# Changing a minibinder against a transposase zinc-ribbon protein

The starting design is a 63-residue minibinder that lays its first helix across the target, a transposase zinc-ribbon domain-containing protein from Flavobacteriales.

Target sequence: MIKSDFKSIEEVLKAYPNEQACIEHLEQIRWNGDIKSPFDSSSKVYRCKNNRYRCKNTGKYFNVKTNTIFDNTKLGLQKWFVALYIVDSKQHISSLQLSRDIGITQKSAWLMLQRIRKCFGIESNLSS

Starting design: QEEEEGLSEEERRRLREPRRKRAFYLLRILGVEDLIREKGRPVTKEEMRAIDARARALAEKVQ

Predicted structure:
């Protein structure tokens, strides 16, 4: 498994200092300027306010988080990126410890861990 | 992107390396989730290799 190049939480925050930086990075990674609707990949897409997009054919709104592990939460991408670093660097972290490390509720940390482990656990279970 | 014009090739390479590693990491996570959602099951080892190869190819294009 390829590990991130970050050596501390401070490095993550320096690389991703605010939500807009995180959004722009994920948009570059996911779409690279070719924004695709998750509802109809052939549809024209309209750019809206606050980093939202509208799929013309379906009328549905989406953003860069739609249909990803980051979707359907009030948690910002910065906290997700820090959580990804922490889980990657610590083998057996509890939801309580993660919640303390990044300053979120234990329920939110549990949600994060479940989603992250789905991706990492699949890799770990299959590769070992 | 454009603010890196005027840098030497070595300096550009140093800036590209960490950006490419970060891109690969995120592309892999995105690819795994996409396939799980499509298949409704965990990915296989063969599917993981394909996800990694695609993520590596896309990450190589990051400036």
């Amino acid at each position: 498994m390829i590990k991130s190049d970050f050596k501390s939480i401070e490095e993550v925050l320096k690389a991703y200092p605010n939500e807009q930086a995180c959004i722009e990075h994920l948009e570059q990674i996911r779409w690279n300027g070719d924004i695709k609707s998750p509802f109809d990949s052939s549809s024209k897409v309209y750019r809206c306010k606050n980093n939202r997009y509208r799929c013309k054919n379906t009328g549905k709104y989406f953003n860069v988080k739609t249909n990803t592990i980051f979707d359907n939460t009030k948690l910002g991408l910065q906290k997700w990126f820090v959580a990804l670093y922490i889980v990657d660097s610590k083998q057996h972290i509890s939801s309580l410890q993660l919640s303390r490390d990044i300053g979120i509720t234990q329920k939110s940390a549990w949600l994060m861990l479940q989603r992250i482990r789905k991706c990492f656990g699949i890799e770990s279970n299959l590769s070992s | 992107q454009e603010e890196e014009e005027g840098l030497s090739e070595e300096e550009r390479r140093r800036l590209r390396e960490p950006r490419r590693k970060r891109a690969f990491y995120l592309l892999r996570i995105l690819g795994v989730e996409d396939l799980i959602r499509e298949k409704g099951r965990p990915v296989t080892k063969e599917e993981m290799r394909a996800i990694d190869a695609r993520a590596r190819a896309l990450a190589e294009k990051v400036q």

Binder residues Y25, L26, I29, L30 and V32 meet a largely hydrophobic surface, while R22, R28 and E33 form salt bridges with target D5, E123 and K118, respectively.

All structures and binding effects here come from computation, not experiment. Each step alters the baseline, the best binder design so far.

## Step 1: P18V

Binder P18, in the first helix, only grazes target D5. What does valine do here?

Result: The change is predicted to be severely damaging and is dropped. No reliable bound arrangement emerges, which proline's faint contact does not explain.

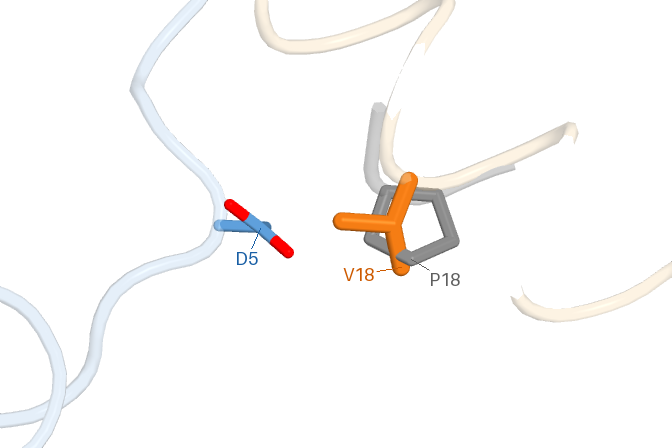
P18V overlaid on the earlier pose near target D5, with the old side chain gray, the new one orange and target residues blue. Each close-up shows one of several predicted models, with close polar atoms joined by dashes; only those that persist from model to model count as bonds in the text.

## Step 2: V32R

Binder V32 rests against target C119. How does arginine compare?

Result: It is expected to hurt badly, so valine stays. The binder cannot be placed with confidence, perhaps because a long, charged side chain fits poorly at this small nonpolar contact.

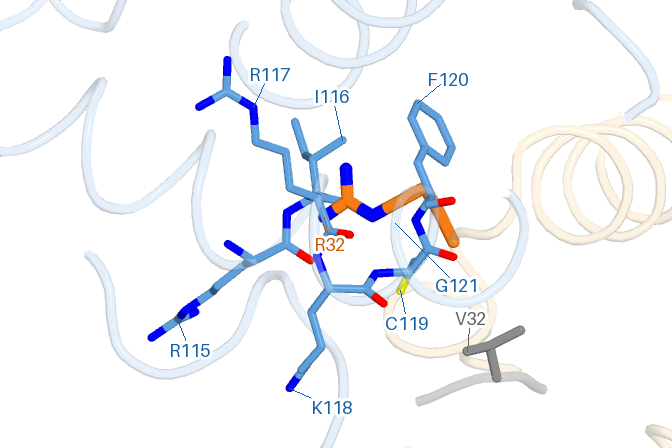
V32R overlaid on the earlier pose, beside target residues R115 through G121.

## Step 3: Y25A/P42R

Binder Y25 lies against target D88 and F120, while P42, in the binder's loop, brushes target I122. What happens with alanine and arginine, respectively?

Result: The pair is predicted to destabilize the complex greatly and is discarded. The binder's placement becomes uncertain. Losing the aromatic ring may contribute, but the two effects cannot be separated.

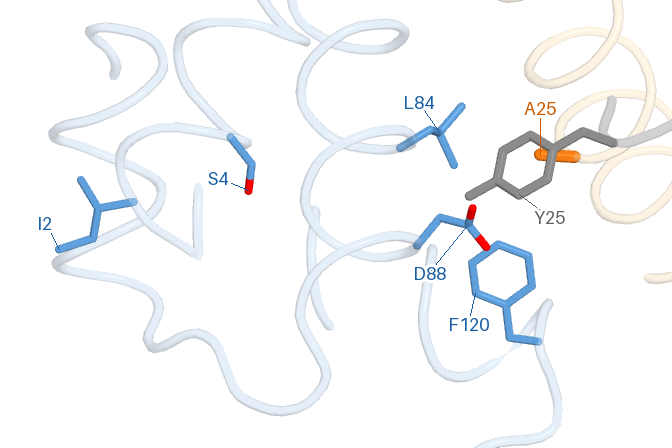
Y25A with target I2, S4, L84, D88 and F120.

## Step 4: Y25F

What if binder Y25, beside target D88 and F120, loses only its hydroxyl?

Result: Y25F is predicted to be advantageous and enters the baseline. The binder shifts, and F25 meets target F6, Y16, F81, L84 and Y85, a hydrophobic cluster that probably suits the less polar ring. Binder R22 leaves target D5 for Y16 and H25, and binder K21 gains a salt bridge to target E11.

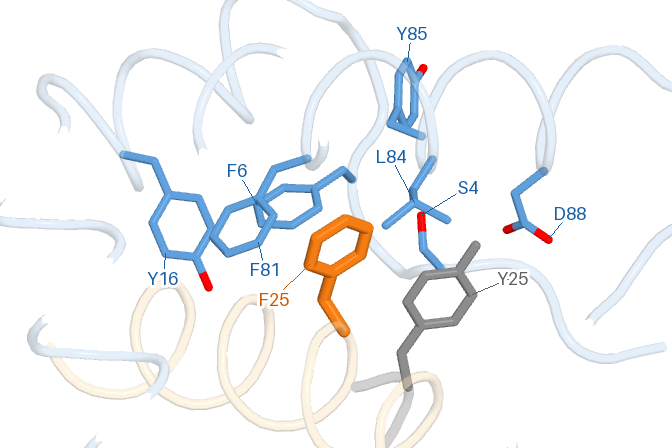
Y25F among target F6, Y16, F81, L84, Y85 and D88.

## Step 5: R22I

Binder R22 now lies against target Y16 and H25. How does isoleucine fare there?

Result: The change is expected to help and is carried forward. I22 contacts target Y16 and F81, whose rings plausibly prefer a compact hydrocarbon to a charge. The binder moves again: its K21 trades the E11 salt bridge for contact with target Y85, and its F25 leaves target F6 and reaches D88.

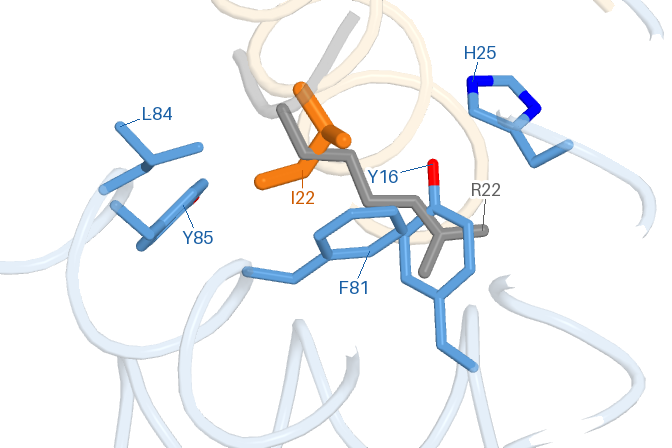
R22I near target Y16, H25 and F81, with the old binder overlaid on the new pose.

## Step 6: P18V/L26F

Binder P18 now touches target E11, A15 and Y85, and binder L26 touches target L26, I29, F70 and F81. What do valine at 18 and phenylalanine at 26 do together?

Result: They are predicted to stabilize the complex, and both are kept. V18 adds target V12 to proline's contacts, while F26 gains target R30 and V64 and gives up F81. The ring may fill its site more fully, and valine may suit the shifted helix, but neither can take sole credit. P18V alone fares badly in step 1, so context appears to matter.

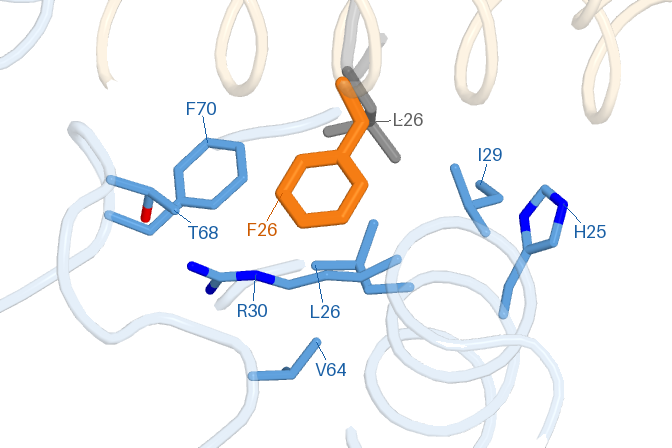
Binder L26F among target L26, I29, R30, V64 and F70.

## Step 7: I29V

Binder I29 sits among target T68, I69, F70, L84, C119 and F120. What is the effect of trimming one carbon?

Result: Valine is expected to hurt and is not kept. It loses target F70 and L84, suggesting that isoleucine's extra reach helps fill this pocket.

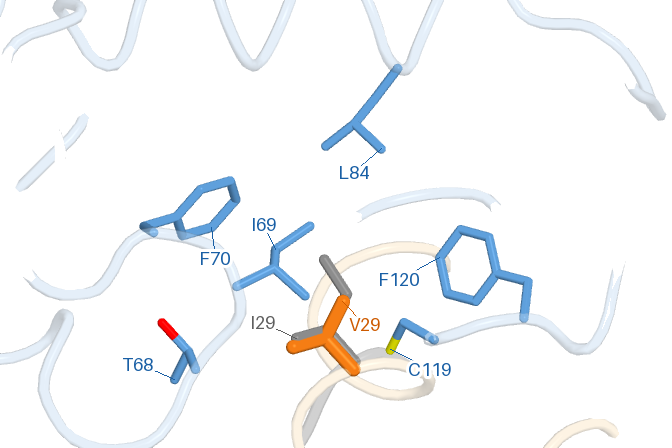
Binder I29V with target T68, I69, F70, L84, C119 and F120.

## Step 8: R19Q/I29L

Binder R19 touches target H25, and binder I29 spans the pocket from target T68 to F120. How do glutamine at 19 and leucine at 29 compare?

Result: This pair is predicted to be highly damaging, and the baseline stands. Q19 keeps target H25 and adds Y16, but L29 loses target F70, L84 and F120. Leucine's different branching is a plausible cause, though R19Q may share the blame.

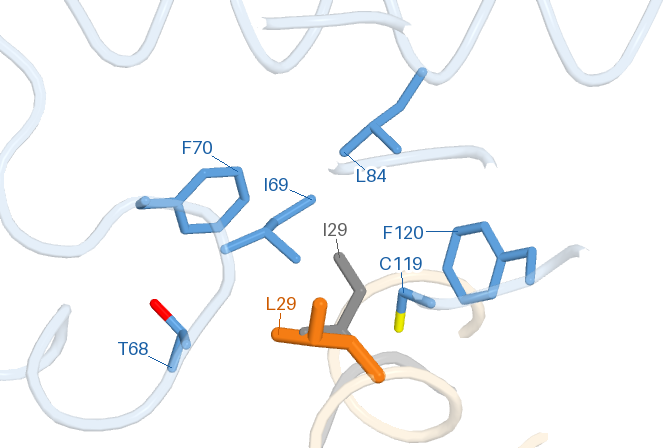
Binder I29L with target T68, I69, F70, L84, C119 and F120.

## Step 9: L30Y

Binder L30 leans on target R30. What does tyrosine do in its place?

Result: Tyrosine is predicted to destabilize the complex, so leucine remains. Y30 hydrogen-bonds to target R30 and touches T68, yet binder F25, F26 and I29 lose target Y85, V64 and F70, respectively. Accommodating the ring may loosen the neighboring packing.

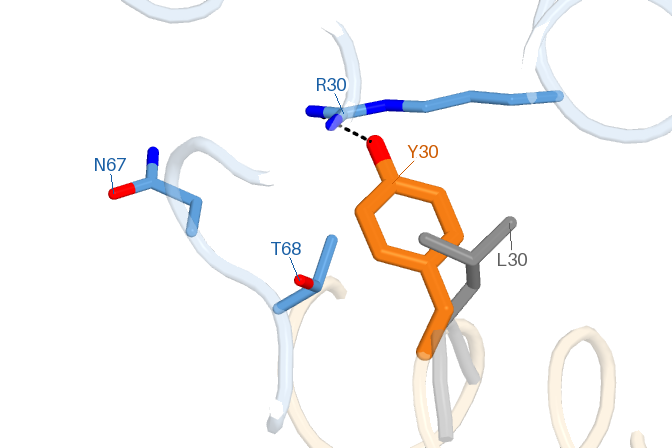
L30Y beside target R30, N67 and T68.

## Step 10: L27I

Binder L27 contacts target I29. Does switching to isoleucine matter?

Result: The change is predicted to be tolerated, with no clear gain, and the baseline is unchanged. I27 makes the same contact, so either shape seems to serve. Elsewhere, binder R14 comes near the like-charged target K7.

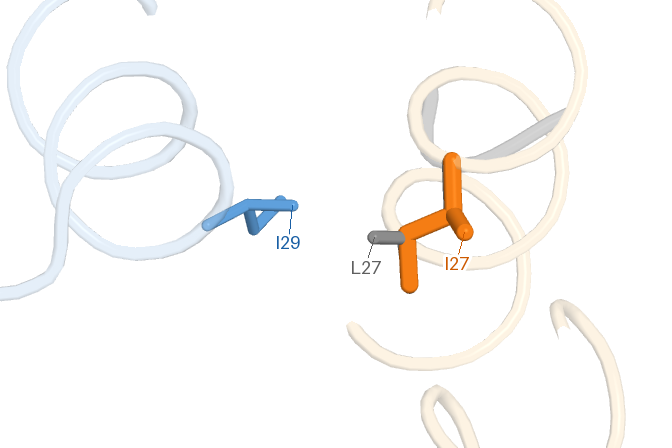
L27I next to target I29.

## Step 11: F25A

Binder F25 lies against target L84, Y85, D88 and F120. What follows when its side chain becomes a methyl group?

Result: Alanine is expected to hurt, and F25 stays. A25 retains only target L84 and F120, while binder I29 loses target F70 and L84. The ring probably both covers this surface and helps seat its neighbors.

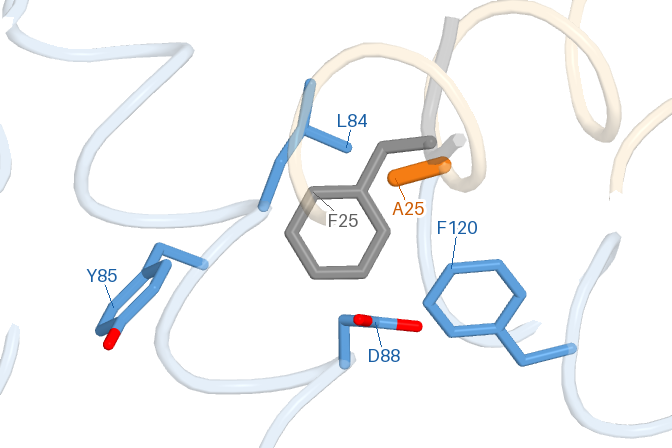
F25A with target L84, Y85, D88 and F120.

## Step 12: R28A/V32P

Binder R28 touches target F120, and binder V32 touches target C119. What about alanine at 28 with proline at 32?

Result: Together they are predicted to destabilize the complex sharply, and both are dropped. A28 still reaches target F120, but P32 makes no lasting contact. Proline lacks a backbone NH and may distort the helix here, although this step does not isolate it.

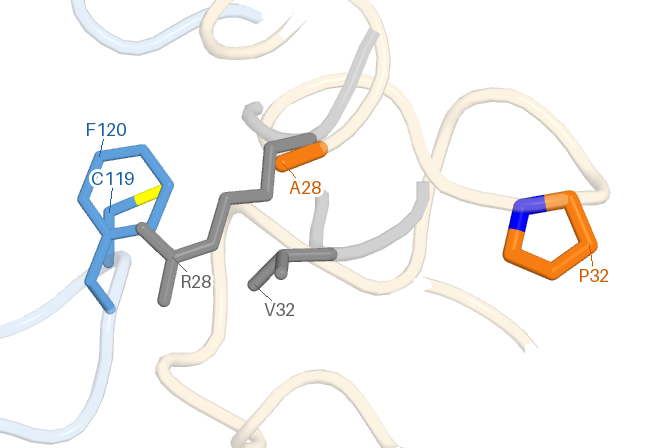
R28A/V32P beside target C119 and F120.

## Step 13: R28H/E33L

Binder R28 and E33 rest on target F120 and T68, respectively. How do histidine at 28 and leucine at 33 perform?

Result: The pair is expected to make little difference and is not adopted. Both contacts persist, H28 hydrogen-bonds to the backbone of target C119, and L33 also touches that residue. Binder I29 loses target F70, which may offset these additions.

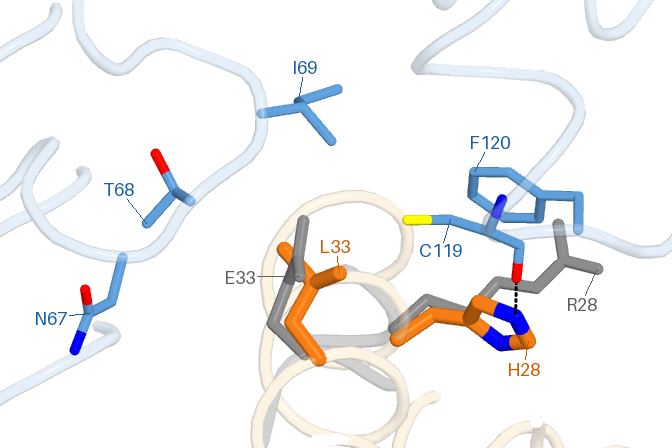
R28H/E33L with target N67, T68, I69, C119 and F120.

## Step 14: M48I

Binder M48 reaches from the second helix to target F120. What happens with isoleucine?

Result: M48I is predicted to be tolerated without benefit, so methionine remains. I48 has no consistent target contact, while binder R14 and F24 pick up target E11 and S127. The methionine contact may be minor, or these gains may compensate.

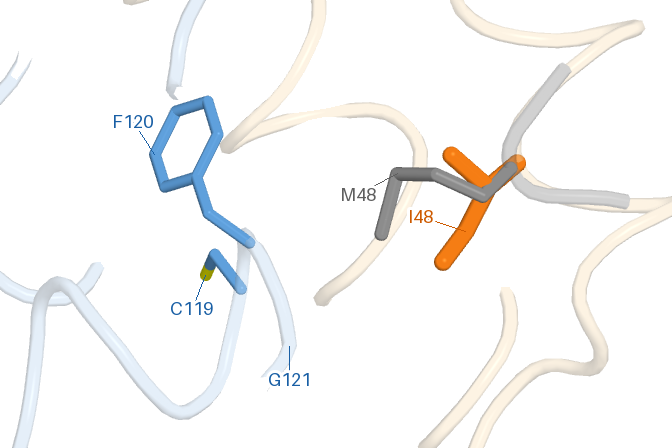
M48I near target C119, F120 and G121.

## Step 15: I29F

Binder I29 contacts target T68, I69, F70, L84, C119 and F120. How does an aromatic ring fare in this pocket?

Result: Phenylalanine is predicted to be damaging and is set aside. Despite its size, it loses target F70, L84 and F120, and binder V32 parts from target C119. The ring probably cannot settle where isoleucine does.

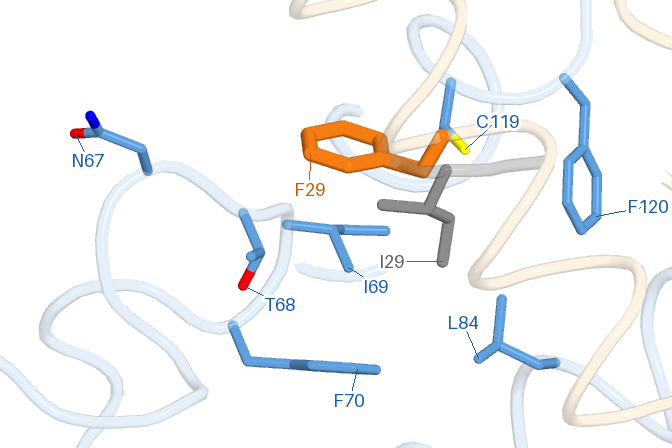
Binder I29F with target T68, I69, F70, L84, C119 and F120.

## Step 16: V32G

Binder V32 sits against target C119. What if it becomes glycine?

Result: The change is expected to hurt, so valine is retained. G32 has no stable contact with the target, and glycine's flexibility may also weaken the helix.

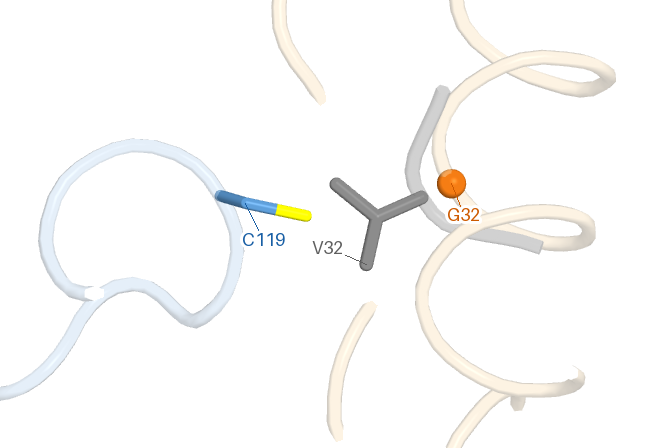
V32G beside target C119.

## The final design

The best design carries P18V/R22I/Y25F/L26F. It is predicted to bind far better than the start, with a confidently modelled interface.

Final sequence: QEEEEGLSEEERRRLREVRRKIAFFFLRILGVEDLIREKGRPVTKEEMRAIDARARALAEKVQ

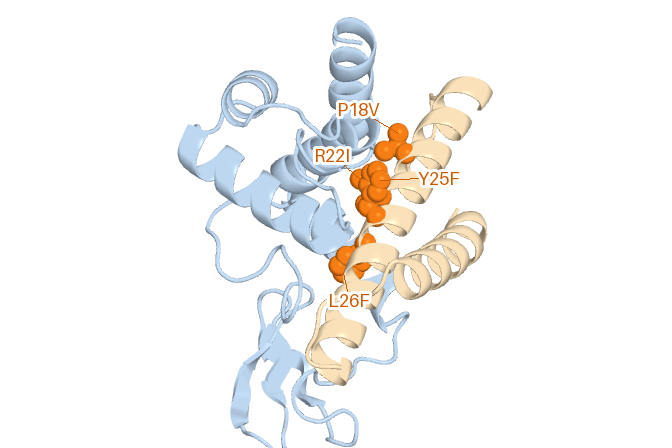
The whole final complex, with the target pale blue, the binder pale orange and side chains that differ from the start as orange spheres.

## What this target wants from a binder

The predictions favor one helix with a closely fitted hydrophobic face, carried by binder positions 22, 25, 26, 29 and 32. Isoleucine suits 22, against target Y16, F81 and Y85. Phenylalanine is preferred to tyrosine or alanine at 25, beside target L84, Y85 and F120. Isoleucine is favored at 29, where it alone of the residues tried reaches target F70 and L84, and compact, nonpolar valine suits 32, against target C119. Binder F26, near target V64 and F70, and binder V18 are supported as a pair.

Binder positions 27, 28, 33 and 48 appear more permissive. The predictions argue against removing the ring at 25, reshaping 29, placing tyrosine at 30, or putting arginine, glycine or probably proline at 32. A new hydrogen bond at the edge is not expected to help if it comes at the cost of central packing.